Substitutions in a minibinder against O-acetyl-ADP-ribose deacetylase

The surface of O-acetyl-ADP-ribose deacetylase covered by this 69-residue minibinder was a largely nonpolar patch of strand and loop, flanked by helices and rimmed with charged side chains. All structures and outcomes here were computed, and none was measured at the bench.

Target sequence: MRITAEQGDITTATTEAINAANSSLLGGGGVDGAIHAAAGPRLLAACQELRSTTLPDGLDVGDAVVTPGFDLPAMWVVHTVGPNRHRGQTNPRRLASCFTRSLDVTADAKARTVAFPAVSAGVYGWDPADVARIAVDAVSTWHDENPGAIDEVRFVLFSADVMATFEDALSA

Starting binder sequence: NRKKGKLSRVFRQAFVIFLKLAQDAGKLTPESLAEFEELHRQMEENADDPELVQELWRQFYAKFDEVMA

Computed backbone of the complex, before any changes:
Amino acid sequence: MRITAEQGDITTATTEAINAANSSLLGGGGVDGAIHAAAGPRLLAACQELRSTTLPDGLDVGDAVVTPGFDLPAMWVVHTVGPNRHRGQTNPRRLASCFTRSLDVTADAKARTVAFPAVSAGVYGWDPADVARIAVDAVSTWHDENPGAIDEVRFVLFSADVMATFEDALSA
Amino acid sequence: NRKKGKLSRVFRQAFVIFLKLAQDAGKLTPESLAEFEELHRQMEENADDPELVQELWRQFYAKFDEVMA
Repeated sequence: MRITAEQGDITTATTEAINAANSSLLGGGGVDGAIHAAAGPRLLAACQELRSTTLPDGLDVGDAVVTPGFDLPAMWVVHTVGPNRHRGQTNPRRLASCFTRSLDVTADAKARTVAFPAVSAGVYGWDPADVARIAVDAVSTWHDENPGAIDEVRFVLFSADVMATFEDALSA
Repeated sequence: NRKKGKLSRVFRQAFVIFLKLAQDAGKLTPESLAEFEELHRQMEENADDPELVQELWRQFYAKFDEVMA
């Protein structure tokens, strides 16, 4: 399995799946908002269908669910909710779960390539270096437990500073 | 006798979502419904062949885009 880090716009990624961090399943800002804008209004309608049927209380911190990608290049959007340190959500296992649960549903969709943002970095208060270490370790552990299920994980990071922390984590 | 694999619930959920969206837009016809159902049935029949499932899913996506155009 290849694991890479790059600076870029995740909404243009040509991986089979992309991860929408901090998804309320009702739309929003940040990466989630950018993904909704690029995917078009049917992504919100799909999320509303999930909220009316299987997820009436929304998505738990550290959990993931998948929808079609609609107008995105990616076939799938994997929605996850990262822990928010400003709300006292400081358990690193919940952040690791964002990556492993997202890989679980990516593999369930028979997608072999997936792109992730820096889940919980920025306004959710996690140090990007800690996020990078947790993400790389979680993805590596998942691969050891699920060999051959995923071909490529791309970390697609908005800023050069965050990308550098992910490159440092991959080098260790 | 070969045993069929099971198609992931992800595909069944996506199938339901796409049909609901087409229905709510007033664009789901008996003919297009039958085409979506046939593609889903073929995915279920071939669930143990991931490459074929992905190809059938691409065909499902393309049909949905055509219906919603």

The target's V66, P68, F70, M75 and W76 formed the middle of the patch, with its R42 to L50 helix on one side and its D108, A109 and K110 on the other. The binder laid helices 1 and 3 across this surface. Each design was made from, and compared with, the best one so far, called the baseline. Residues belong to the binder unless assigned to the target.

1. F18->N, in helix 1, came out far behind the starting baseline in the prediction. The phenylalanine had rested against the target's P68 and F70, whereas asparagine only grazed the latter. S8 and V10 also lost hold of target D108, although L7, A14 and L21 picked up contacts. A short polar amide was probably a poor replacement for a ring on this nonpolar surface, and F18 stayed.

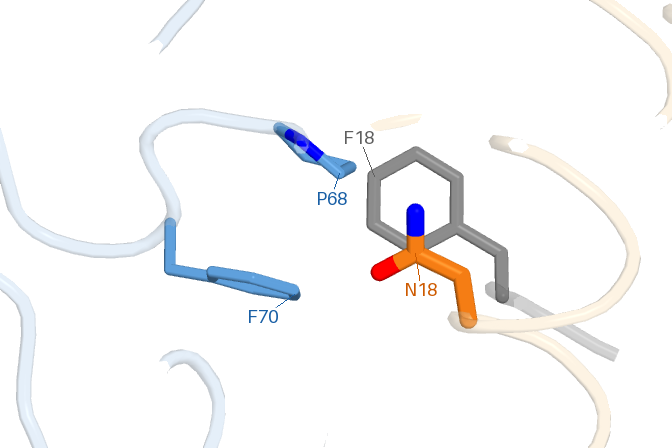
F18->N beside target P68 and F70, with the old side chain in gray, the new one in orange and target residues in blue. Only one of the repeated predictions is pictured each time, with dashes for its possible hydrogen bonds; the text counts only contacts that most of the models share.

2. W57->Y, in helix 3, put the design far ahead in the prediction and was carried forward. Tyrosine lay against the target's M75 and W76 just as tryptophan had, while P50 gained a contact with target K110. The smaller ring may have let the helix settle more comfortably, but the contacts alone did not explain so large a gain.

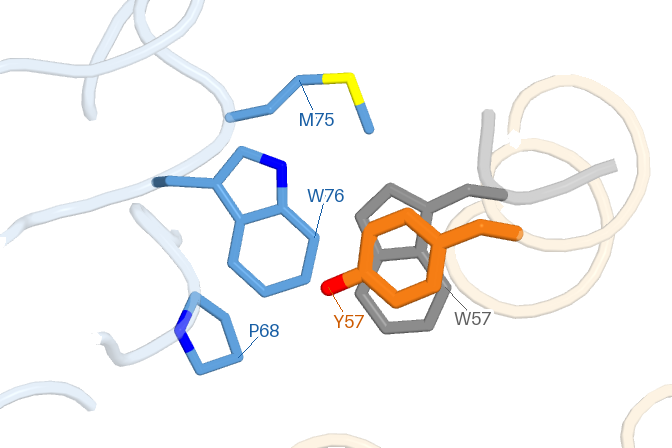
W57->Y with target P68, M75 and W76.

3. With Q54->V, also in helix 3, the design came out ahead and became the baseline. Glutamine had touched target K110 and hydrogen-bonded to its backbone; valine kept the contact without the bond. That bond was evidently dispensable, and a compact nonpolar group may have better suited the hydrocarbon part of the lysine.

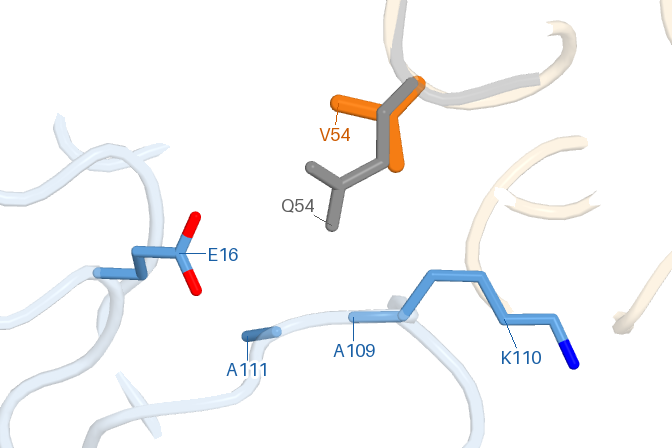
Q54->V with target E16, A109, K110 and A111.

4. The paired substitutions R58->P and Y61->P fell far behind in the prediction and were dropped. R58 had formed a salt bridge with target E16, while Y61 had leaned on target P68 and hydrogen-bonded to the backbone of target F70. P58 met target M75 instead, and P61 merely brushed the target's M75 and W76. Proline lacks the backbone hydrogen that helical bonding needs, so strain in helix 3 may have compounded the lost contacts. Neither proline was tested alone.

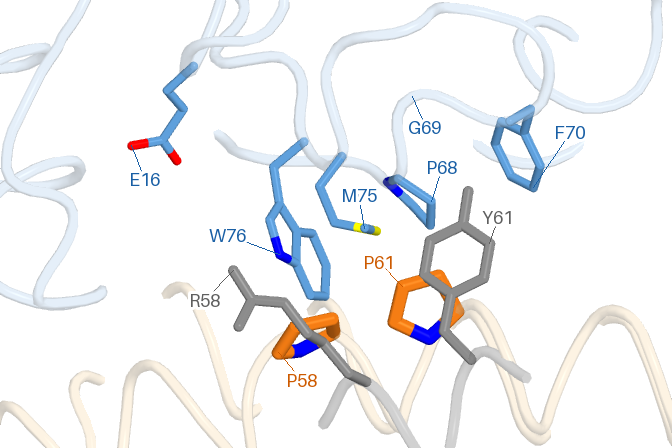
R58->P and Y61->P with target E16, P68, F70, M75 and W76.

5. F60->M and Y61->H together came out ahead, and both entered the baseline. Position 60 in helix 3 had no lasting contact with the target before or after. Histidine preserved the hydrogen bond to the backbone of target F70 and lay against that residue, where tyrosine had lain against target P68. Elsewhere, Q13 gained a hydrogen bond to the backbone of target V66, and V54 reached target M75. The predicted gain could not be assigned to either substitution separately.

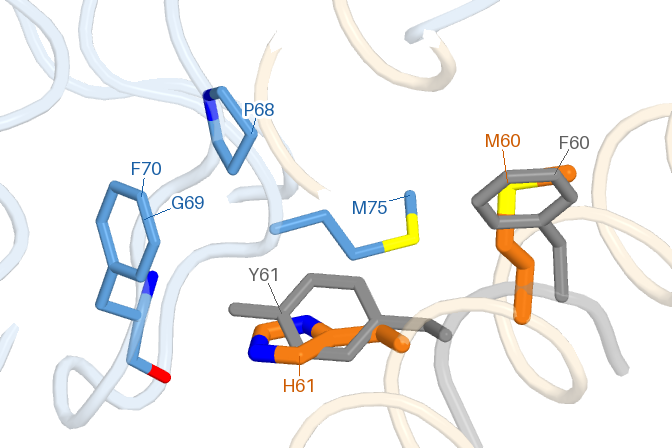
F60->M and Y61->H with target P68, G69, F70 and M75.

6. The prediction placed Y57->F level with the baseline, so tyrosine stayed. In this background Y57 touched only target W76, while phenylalanine also reached the target's P68 and M75. The wider contact brought no advantage, and the tyrosine hydroxyl appeared unnecessary.

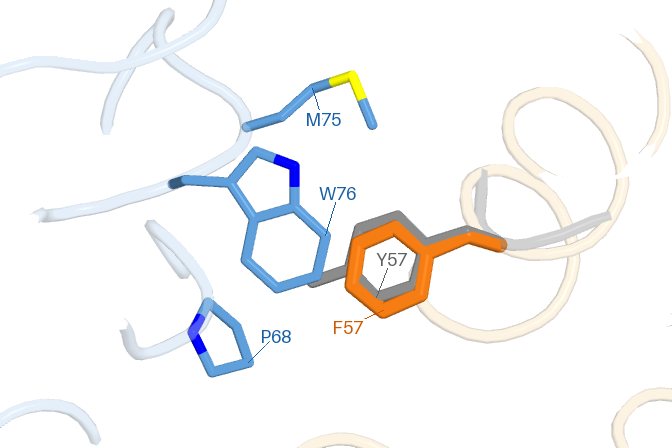
Y57->F with target P68, M75 and W76.

7. P50->S, at the start of helix 3, came out about even and was not kept. Serine maintained proline's contact with target K110 and added a hydrogen bond to it, while Q13 lost its bond to the backbone of target V66. These changes may have offset each other, or both may have mattered little.

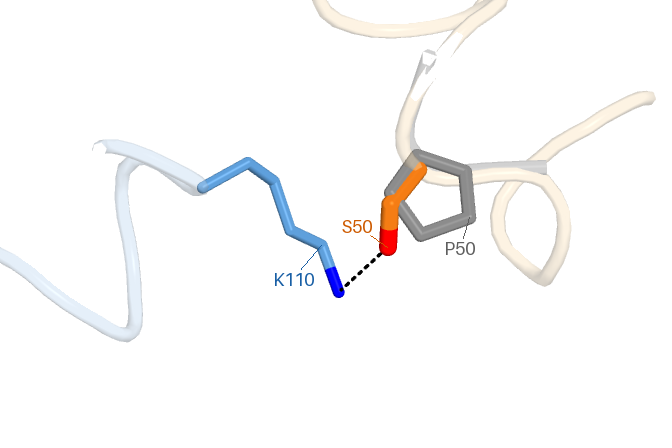
P50->S beside target K110.

8. Y57->Q finished neither ahead nor behind in the prediction, leaving the baseline in place. Glutamine rested on target W76 as tyrosine had. Other contacts shifted: H61 moved its packing from the target's F70 to its P68 and M75, I17 gained target L50, and L21 and V54 lost target R42 and M75, respectively. Since tyrosine, phenylalanine and glutamine fared alike, the gain in design 2 plausibly came from shedding tryptophan's bulk.

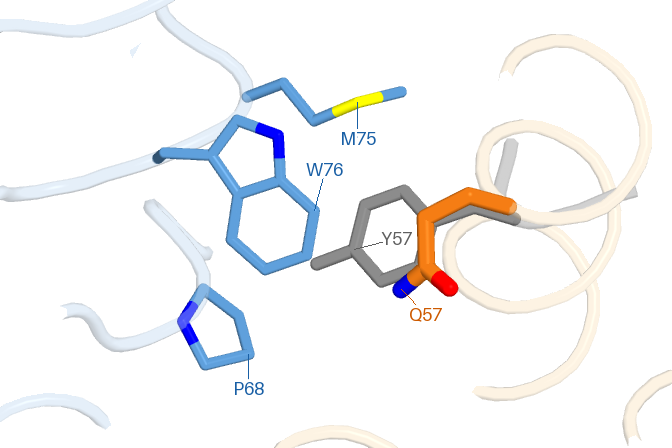
Y57->Q with target P68, M75 and W76.

9. Reversing a charge in helix 3 with R58->E made no real difference to the prediction, and arginine was retained. In this baseline R58 lay against target M75 without its earlier salt bridge, and glutamate did the same. Both side chains have a hydrocarbon stem, which may have been all this contact required.

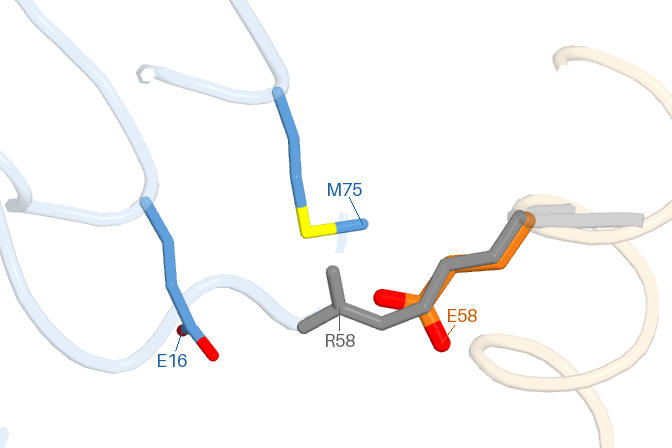
R58->E with target E16 and M75.

10. F18->Y came out on a par with the baseline and was not adopted. Either ring sat against target P68. Meanwhile, Y57 gained a hydrogen bond to the backbone of target M75, and Q13 lost its bond to target V66. Set beside the asparagine of design 1, this suggested that position 18 needed a ring's broad surface but could accommodate a hydroxyl at its tip.

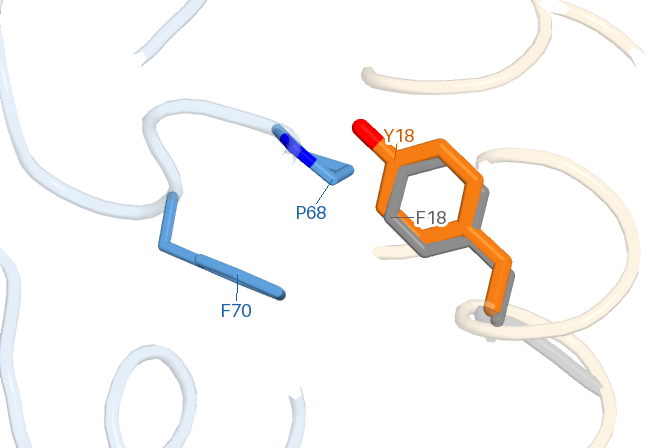
F18->Y with target P68 and F70.

11. For H61->L the prediction was essentially unchanged, and histidine stayed. Leucine gave up both the packing and the backbone hydrogen bond at target F70 and touched target M75 instead, while Y57 gained a hydrogen bond to that methionine's backbone. The histidine's interactions therefore seemed replaceable.

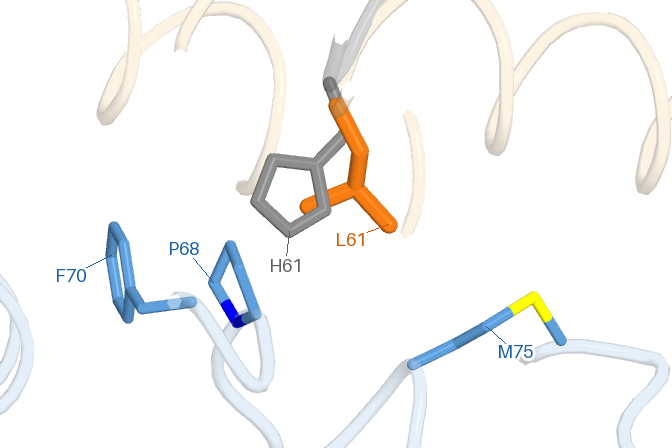
H61->L with target P68, F70 and M75.

12. K20->R, in helix 1, drew level with the baseline and was not carried forward. Lysine had lain alongside target E49, and arginine added a salt bridge to that contact. Charge pairs at the rim of an interface compete with water, which may explain why this one brought no predicted benefit.

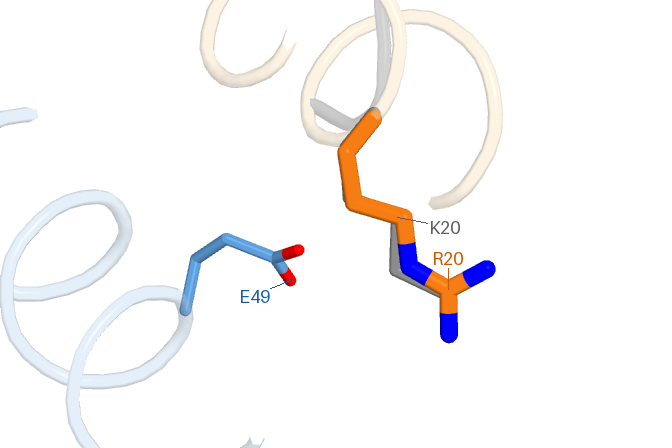
K20->R beside target E49.

13. Combining F11->E in helix 1 with Y57->R in helix 3 left the design far behind in the prediction, and neither was kept. F11 had nestled among the target's W76, A109 and K110, but glutamate reached only the tryptophan. Arginine kept position 57's contact with target W76 and added packing on the target's M75, a salt bridge to its E16 and a hydrogen bond to its A109 backbone. Q13, P50 and V54 lost contacts, while H61 gained target M75. Placing a charge in F11's nonpolar niche was a plausible cause, although the pairing left arginine's share unknown.

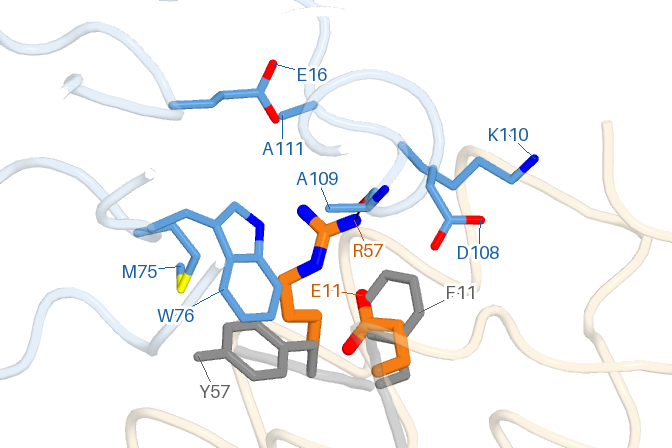
F11->E and Y57->R with target E16, M75, W76, A109 and K110.

14. H61->F came out roughly equal to the baseline, which was retained. Phenylalanine stayed against target F70 without the backbone hydrogen bond, and V54 lost touch with target M75. As with leucine, a side chain unable to make that bond served about as well as histidine.

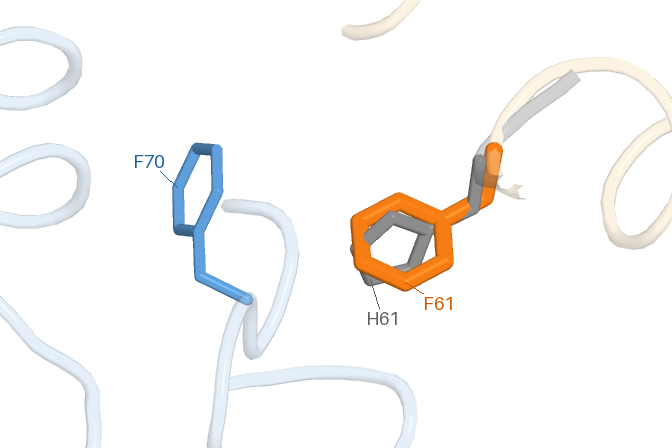
H61->F beside target F70.

15. K3->R, in the N-terminal loop, left the prediction about where it was, and lysine remained. Neither side chain made a persistent contact with the target, so little effect was to be expected from an exchange that preserved the charge.

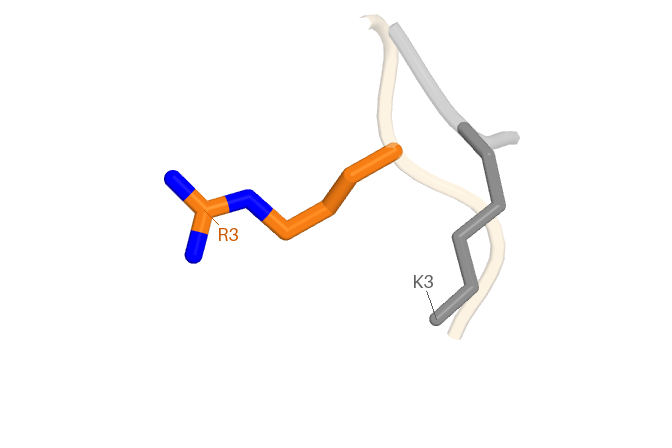
K3->R, with no target residue near enough to be drawn.

Design 5 was the best overall. It carried Q54->V, W57->Y, F60->M and Y61->H, all in helix 3, and came out far ahead of the start, with a confidently predicted interface.

Final binder sequence: NRKKGKLSRVFRQAFVIFLKLAQDAGKLTPESLAEFEELHRQMEENADDPELVVELYRQMHAKFDEVMA

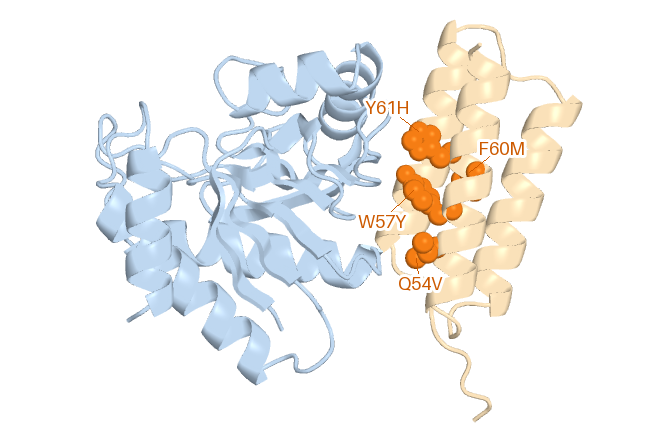
The whole final complex, with the target in pale blue, the binder in pale orange and the side chains that differ from the start as orange spheres.

Against this target, the predictions favored nonpolar cover of the central patch. On helix 1, that meant V10, F11 and A14 around target W76, and phenylalanine or tyrosine at position 18 against target P68. On helix 3, they preferred valine to glutamine at position 54 beside target K110, and something smaller than tryptophan at 57, where tyrosine, phenylalanine and glutamine all served. Alongside M60, position 61 accepted histidine, leucine or phenylalanine. L21, F64 and M68 covered the region of the target's R42 and F70, but like V10 and A14 they were never varied.

The predictions disfavored a short polar residue at 18, paired prolines at 58 and 61, and the combination of glutamate at 11 with arginine at 57. An extra hydrogen bond or salt bridge at the rim earned nothing, so what they favored most appeared to be well-sized side chains on intact helices.